Q: The target is a DUF2384 domain-containing protein from unclassified Betaproteobacteria.

Target sequence: MNFDSMPAVLTHPIHADIGGSKVSLARLAELLALPRVPKAERDLPEIVARRVAPEAIYRLIDAGIAARYLEFIIPPRTLSHRKHRGERLTLDESDRAVRAARLLALADTIFGDHTKALVWLSAPASQFAGKSAFELMVSEAGARLVEEALLRVDEGYFA

Starting minibinder: MKEVLEKLLKKLVEKLKKYGVEVKSLEELVPLDGGDYSPAKVEEKIEEAVAKAQKLAYSIKDEEKKIEFLDEINEAQIEALKEYFKELEKQ

Folding the sequences together gives this model.
């Protein structure tokens, strides 16, 4: 018999590591009010370039992200102007909205339960120096730390 | 579990009134099924109450007040969910 189960490697080897995104694309489309589900995460730059509808901000609020954590995306007064004028978010605002949506979708997948994901994202944690994941995601560096922490939770389930 | 749900409902009704949304009783947010406060039922009722309050929030015409109210609903939901899971660990 071959070591390491060569047939299993042939069915799920490096392919699963690269193509096995933990971010639900359907959930991303729902959170960002996209007209269709992206085919892959590599479609996100094009989505940002086309700019996101302001409805996405309300979708993120409804999904449980406090408005104060979304202010880094777009201030409420600016959002009101976008809605009243029928305008889309800017490119920078769209990029930040996609970042927030991606983290929430990842957490939903990893916990398999949106309410558990919300509790985890909102809880102060020592690994985050007493801040919550929601507080950290306001910066690119903080969002990366949150993603790394989420992936460690996922590894613990399957290790 | 009963106390977790009732605390959330009272807070949601209080917030709705603050923002001018008319709510006559706790049961307008979610049916109180005559004493079934099992963990599964309470979690279901929490989700239902939050969804109902969010739906009512969209009747608010002032966008900034609507966002403020939606944020207060989220705070109440997260607080209730934390209490729910804490209570669930005791059972």
């Amino acid at each position: 018999m071959n070591f390491d189960s060569m047939p299993a490697v042939l069915t799920h080897p490096i392919h699963a590591d690269i193509g096995g995104s933990k971010v639900s694309l359907a959930r991303l489309a729902e959170l960002l009010a996209l007209p269709r589900v992206p085919k892959a995460e590599r479609d996100l730059p094009e989505i940002v370039a086309r700019r996101v509808a302001p409805e996405a901000i309300y979708r993120l609020i409804d999904a449980g992200i406090a408005a104060r954590y979304l202010e880094f995306i777009i201030p409420p007064r600016t959002l009101s102007h976008r809605k009243h004028r029928g305008e889309r978010l800017t490119l920078d605002e769209s990029d930040r909205a996609v970042r927030a949506a991606r983290l929430l979708a990842l957490a939903d997948t990893i916990f398999g339960d949106h309410t558990k994901a919300l509790v985890w994202l909102s809880a102060p944690a020592s690994q985050f120096a007493g801040k919550s994941a929601f507080e950290l995601m306001v910066s690119e560096a903080g969002a990366r730390l949150v993603e790394e922490a989420l992936l460690r939770v996922d590894e613990g389930y399957f290790a | 579990m009963k106390e977790v749900l009732e605390k959330l409902l009272k807070k949601l009704v209080e917030k709705l009134k603050k923002y001018g949304v008319e709510v006559k009783s706790l049961e307008e947010l979610v049916p109180l099924d005559g004493g079934d406060y099992s963990p599964a039922k309470v979690e279901e009722k929490i989700e239902e109450a939050v969804a109902k309050a969010q739906k009512l929030a969209y009747s608010i015409k002032d966008e900034e007040k609507k966002i403020e109210f939606l944020d207060e609903i989220n705070e109440a939901q997260i607080e209730a969910l934390k209490e729910y899971f804490k209570e669930l660990e005791k059972q």

A: All structures and binding effects here are computational predictions, not experimental measurements.

Q: Binder Asp71, in helix 3, packs against target Ala66 and Ala67 and hydrogen-bonds to the Ala67 backbone. Suppose D71H were present. Would the design be predicted to bind more poorly?

A: Yes, far more poorly. The variant finds no reliable binding pose. A histidine ring may be too bulky to sit this close to the target backbone. The starting design stays as the parent, the best design so far, on which each substitution is made.

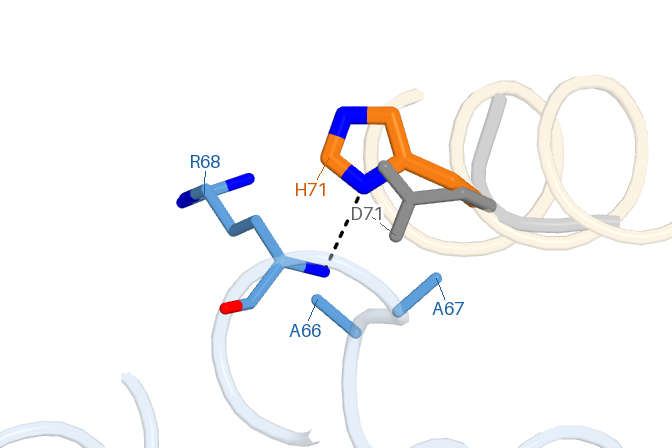
D71H near target Ala66, Ala67 and Arg68, with the old side chain gray, the new one orange and target residues blue. In every panel, a dashed line is a polar contact in that particular model; the discussion ignores those that don't recur across predictions.

Q: Further along helix 3, binder Ile78 rests on target Ser122. Does I78E leave predicted binding unchanged?

A: No, it goes down sharply, and the placement of the binder becomes uncertain. Glutamate probably pays a penalty for shedding water where a hydrophobic side chain sits comfortably. Ile78 stays.

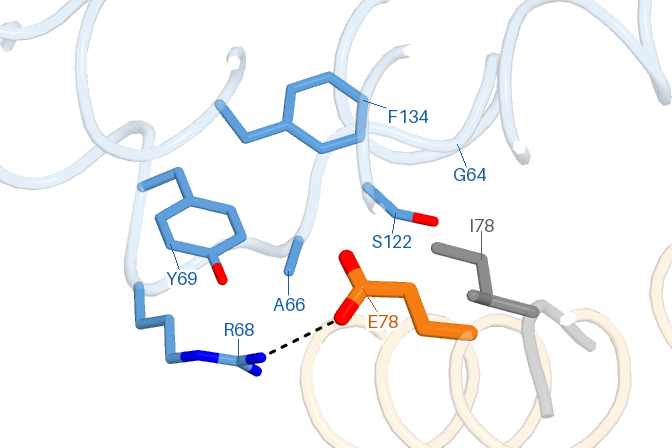
I78E near target Ala66, Arg68, Ser122 and Phe134.

Q: Binder Tyr58, in helix 2, packs on the target's own Tyr58 and on its Asp62, and hydrogen-bonds to that aspartate. Is Y58N a good or bad idea for binding?

A: Neither, really. Predicted binding holds steady, although the shorter asparagine makes no consistent contact with the target. The tyrosine's contacts seem dispensable, but with nothing gained, the parent keeps it.

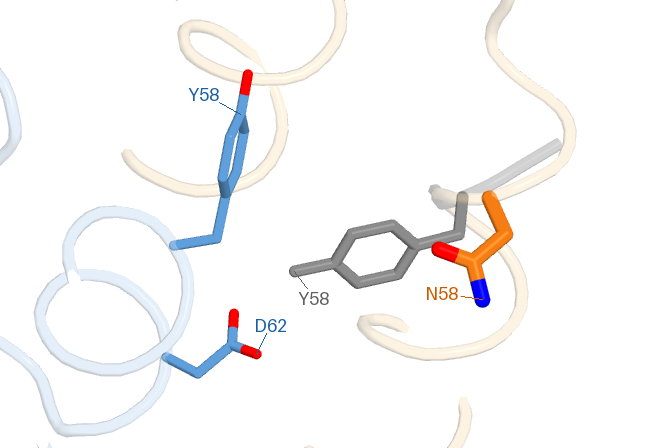
Y58N near target Tyr58 and Asp62.

Q: Binder Glu63, early in helix 3, hydrogen-bonds to target Tyr58 and lies against Ser80 and Lys83. Could E63F weaken the interaction?

A: Yes, it is predicted to weaken it greatly, leaving no dependable pose. Phenylalanine cannot keep the hydrogen bond or complement the lysine's positive charge, and its ring may crowd the site. Glu63 is retained.

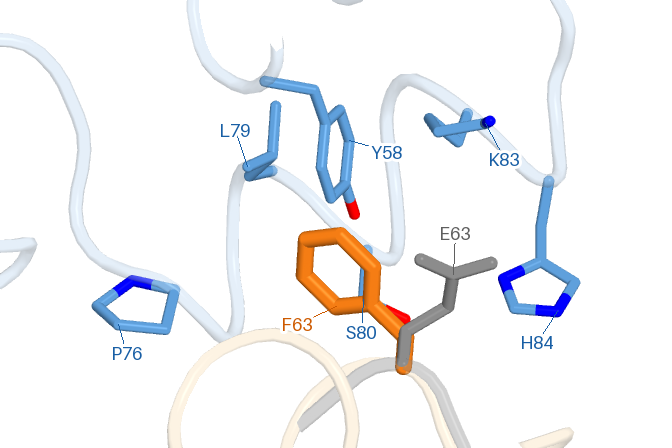
E63F laid onto the parent's pose, near target Tyr58, Ser80 and Lys83.

Q: Binder Asn74, in helix 3, hydrogen-bonds to the backbone of target Ile61 and packs on Gly64. Does N74K cost us anything in binding?

A: Yes, much of the predicted binding is lost, and no convincing complex forms. This position faces a target loop at close range, probably leaving too little room for a long, charged side chain. The parent stands.

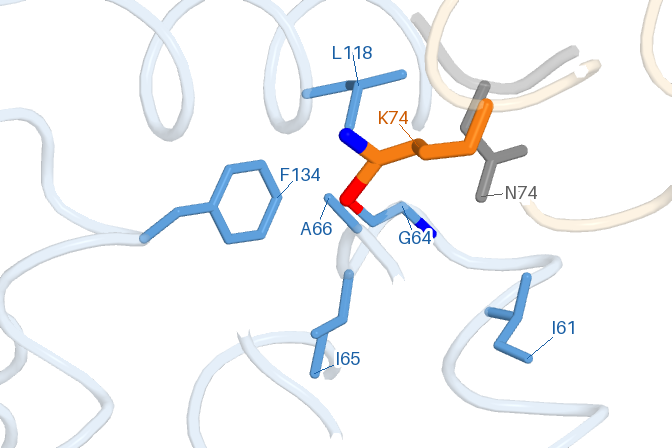
N74K near target Ile61, Gly64, Ile65 and Ala66.

Q: Binder Glu43, in helix 2, hydrogen-bonds to target Thr115 and sits near the similarly charged Asp113. How does E43K look for binding?

A: Very promising: predicted binding improves greatly. Lysine forms a salt bridge with Asp113, keeps a hydrogen bond to Thr115 and also packs against it. Ending the repulsion between two acids plausibly helps. This variant becomes the parent.

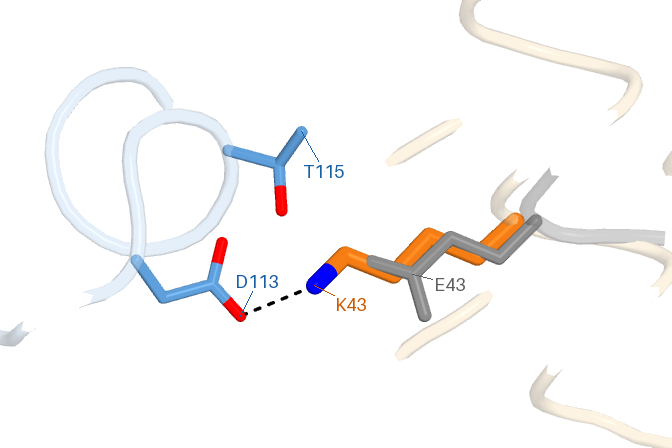
E43K near target Asp113 and Thr115.

Q: Binder Ile67, in helix 3, packs against target Tyr58. Suppose I67S were present. Would this be a poorer binder?

A: Yes, a much poorer one by prediction. Serine only grazes target Ala67, Glu71 and Pro76, and a salt bridge between binder Asp71 and target Arg68 disappears. The small polar side chain likely leaves a hydrophobic patch unfilled, so isoleucine stays.

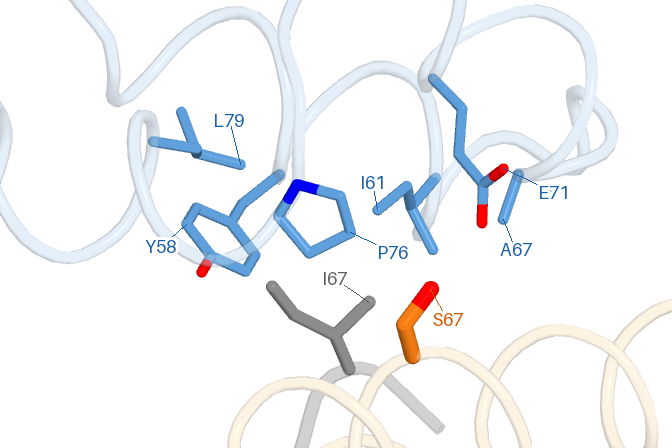
I67S near target Tyr58, Ala67, Glu71 and Pro76.

Q: In the current parent, binder Asn74 hydrogen-bonds to the backbones of target Ile61 and Ile65 and touches Gly64. Does N74A leave binding unchanged?

A: No, predicted binding goes up. Alanine keeps only the Gly64 contact. Elsewhere, binder Ile67 gains packing on target Leu79, while binder Leu70, Asp71 and Leu81 each lose a contact. Given the result with lysine, a close fit seems to matter more here than hydrogen bonds, and alanine also favors a helix. N74A is carried forward.

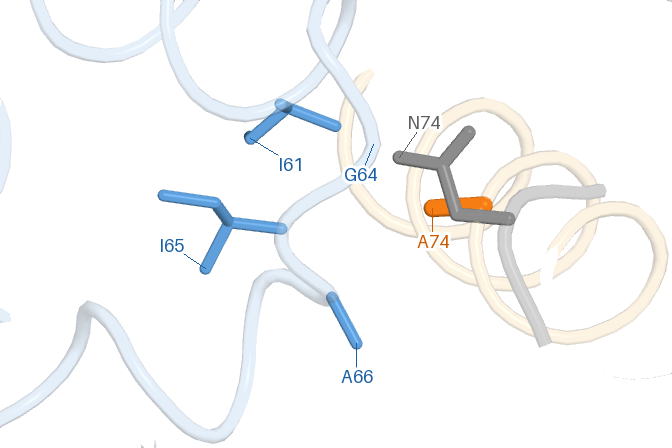
N74A near target Ile61, Gly64 and Ile65.

Q: Binder Leu81, late in helix 3, sits against target Thr115. Is L81I a good or bad idea?

A: A bad idea; predicted binding drops steeply. Isoleucine touches both Thr115 and Val119, so the contacts do not explain the loss. Branching next to the backbone might suit the helix less well. The parent keeps leucine.

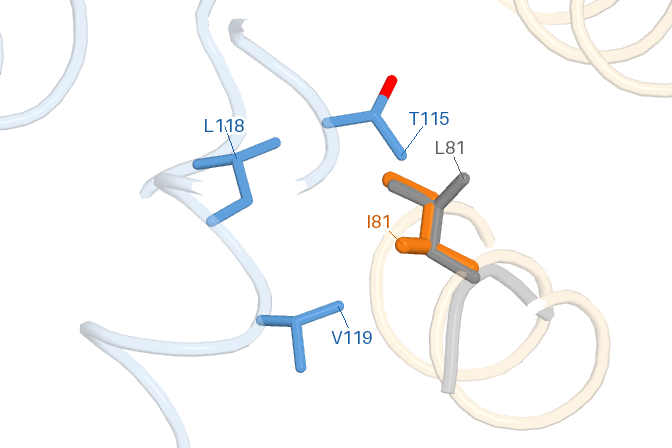
L81I near target Thr115, Leu118 and Val119.

Q: Binder Leu70, within helix 3, only brushes target Tyr58, Ile61 and Asp62. Could L70P weaken the interaction?

A: Yes, the prediction is far weaker, with no settled pose. Proline lacks the backbone hydrogen a helix needs, so it probably distorts the helix that carries most of the interface. It is not adopted.

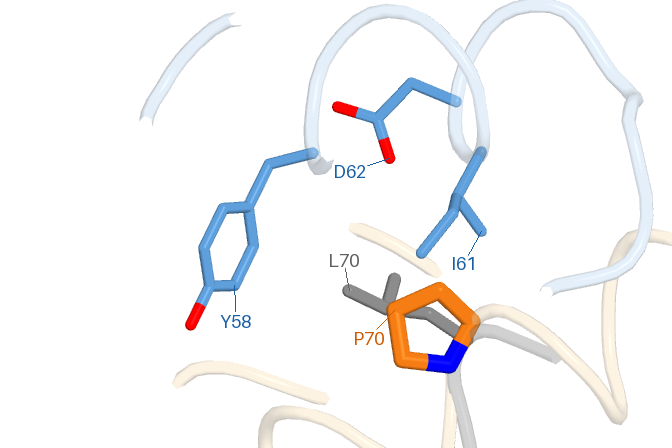
L70P laid onto the parent's pose, near target Tyr58, Ile61 and Asp62.

Q: Binder Gln77, also in helix 3, makes only glancing contact with target Gly64 and Leu118. Does Q77R cost us anything?

A: No, it gains predicted binding. Arginine packs on Leu118 and hydrogen-bonds to the backbones of target Asp62 and Ala63, while binder Ala74 picks up target Ala66. The longer side chain appears to reach surface that glutamine leaves mostly unused. Q77R joins the parent.

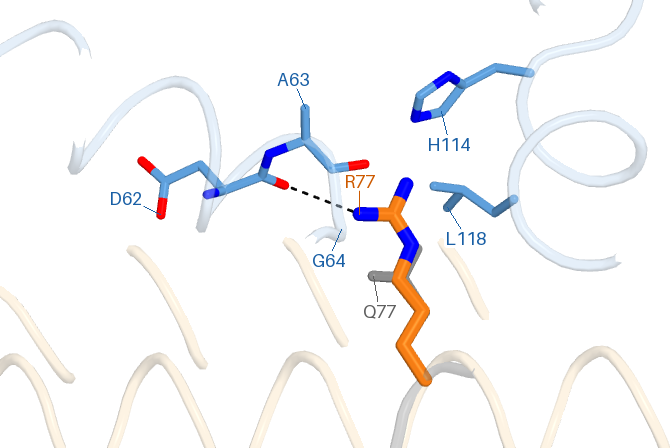
Q77R near target Asp62, Ala63, Gly64 and Leu118.

Q: Binder Asp71 still lies against target Ala66 and Ala67, with a hydrogen bond to the Ala67 backbone. How does D71S look?

A: Promising: modelled binding improves. Serine preserves the hydrogen bond and the packing on Ala67. Binder Glu64 gains contact with target Arg77, though binder Ile78 loses target Leu118. Considering histidine too, this spot seems to prefer a small side chain that can bond to the backbone. This is the new parent.

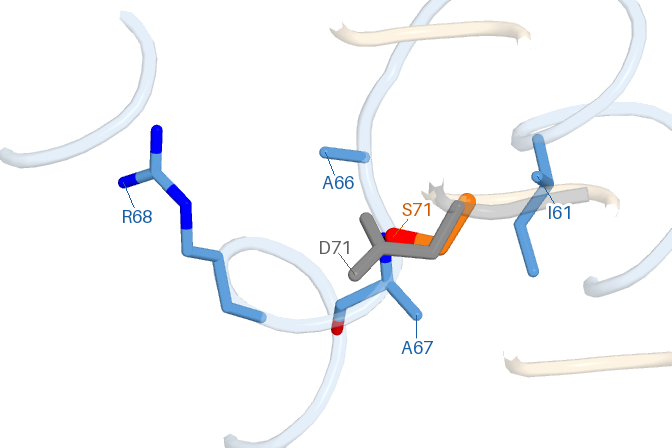
D71S near target Ala66, Ala67 and Arg68.

Q: Binder Arg77 hydrogen-bonds to the backbones of target Asp62 and Ala63 and packs on Leu118. Suppose R77Y were present. Would the binder be poorer?

A: No, it is predicted to be about as good as before. Tyrosine loses the hydrogen bonds but keeps the packing on Leu118, which binder Leu81 now touches too. Covering that leucine, as both large side chains do, may be what counts. Arginine stays.

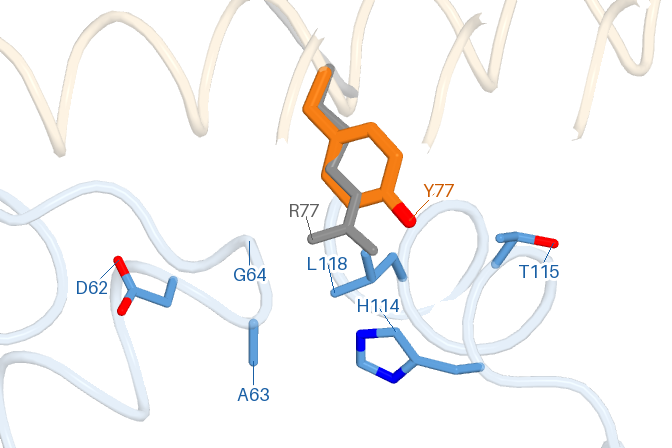
R77Y near target Asp62, Ala63 and Leu118.

Q: Binder Glu64, near the start of helix 3, packs on target Arg77 and forms a salt bridge with it. Does E64T leave binding unchanged?

A: Yes, essentially unchanged in the prediction. Threonine has no lasting target contact, suggesting that the salt bridge adds little, as is common when water competes for the charges. The parent keeps Glu64.

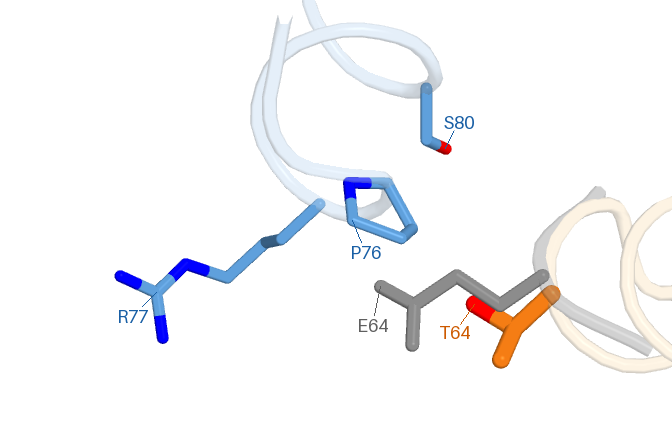
E64T near target Pro76, Arg77 and Ser80.

Q: Binder Lys43 has a salt bridge to target Asp113, and both hydrogen-bonds to and packs on Thr115. Is K43L a good or bad idea?

A: Neither; computed binding holds steady. Leucine retains only the packing on Thr115. The earlier gain therefore probably owes more to removing glutamate's charge, or to that packing, than to the salt bridge. Lysine remains.

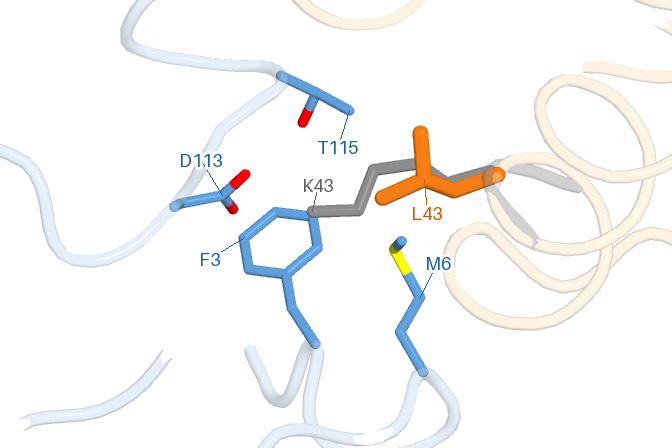
K43L near target Asp113 and Thr115.

Q: Binder Lys82, late in helix 3, lies across target Val119 and Ser122. Could K82N weaken the interaction?

A: Unlikely; it is predicted to stay similar. Asparagine hardly reaches either residue, so this packing seems to contribute little. The parent is unchanged.

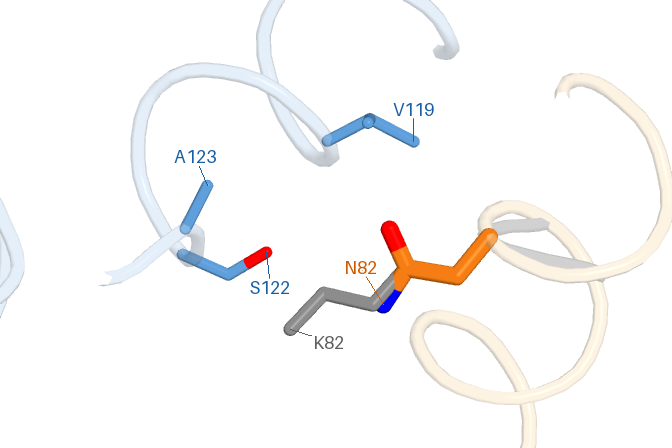
K82N near target Val119, Ser122 and Ala123.

Q: Binder Ile67 now packs on target Tyr58 and Leu79. Does I67L cost us anything?

A: No cost; predicted binding holds. Leucine keeps both contacts and adds target Ile61 and Pro76, while binder Glu63 and Glu64 lose some packing. Unlike serine, either hydrophobic side chain seems able to fill this patch. Isoleucine is kept.

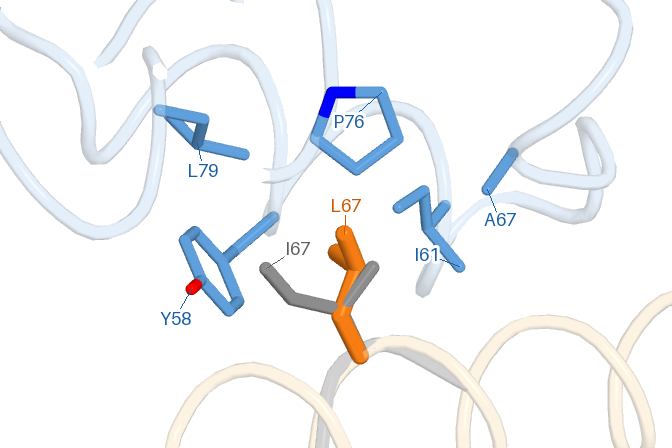
I67L near target Tyr58, Ile61, Pro76 and Leu79.

Q: Binder Glu75, in helix 3, packs on target Ala66 and forms a salt bridge with Arg68. How does E75D look?

A: Unremarkable, with predicted binding about the same. Aspartate keeps the salt bridge, and binder Ser71 takes over the Ala66 contact, though binder Lys82 slips off target Ser122. Either acid appears to serve, and Glu75 stays.

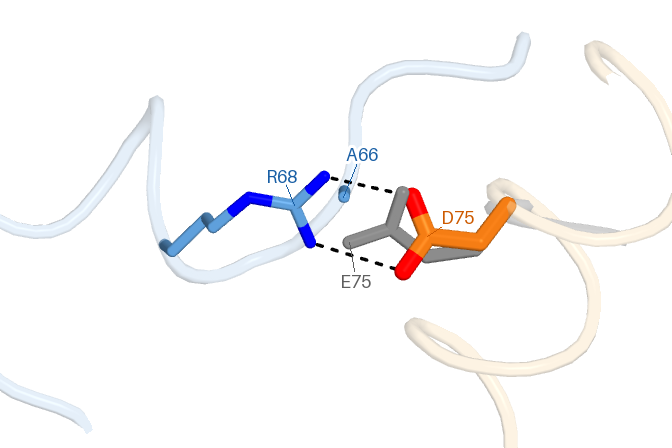
E75D near target Ala66 and Arg68.

Q: Which design is best overall?

A: The one carrying E43K/D71S/N74A/Q77R, which has a confidently modelled interface and is predicted to bind far better than the start.

Final sequence: MKEVLEKLLKKLVEKLKKYGVEVKSLEELVPLDGGDYSPAKVKEKIEEAVAKAQKLAYSIKDEEKKIEFLSEIAEARIEALKEYFKELEKQ

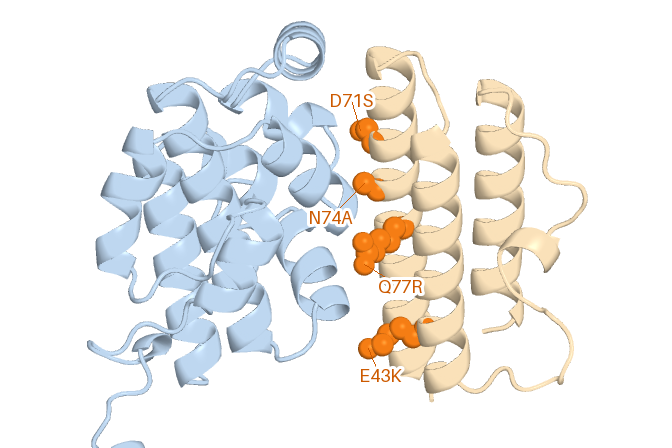
The final complex, with the target pale blue, the binder pale orange and side chains that differ from the start as orange spheres.

Q: What does this target want from a binder?

A: The predictions favor an unbroken helix 3 carrying most of the interface. Its hydrophobic positions are isoleucine or leucine at 67 against target Tyr58 and Leu79, isoleucine at 78 against Ser122, and leucine at 81 against Thr115. Binder Glu63 suits the polar site formed by target Tyr58, Ser80 and Lys83.

Beside the target stretch from Gly64 to Ala67, small binder residues are favored: serine at 71 and alanine at 74. Position 77 does well with arginine or tyrosine reaching target Leu118, and position 43 in helix 2 with lysine or leucine against Thr115. Binder positions 58, 64, 75 and 82 tolerate the alternatives tried.

The predictions argue against an acid at binder position 43 or 78, bulky side chains at 71 or 74, phenylalanine at 63, serine at 67, isoleucine at 81 and proline within helix 3.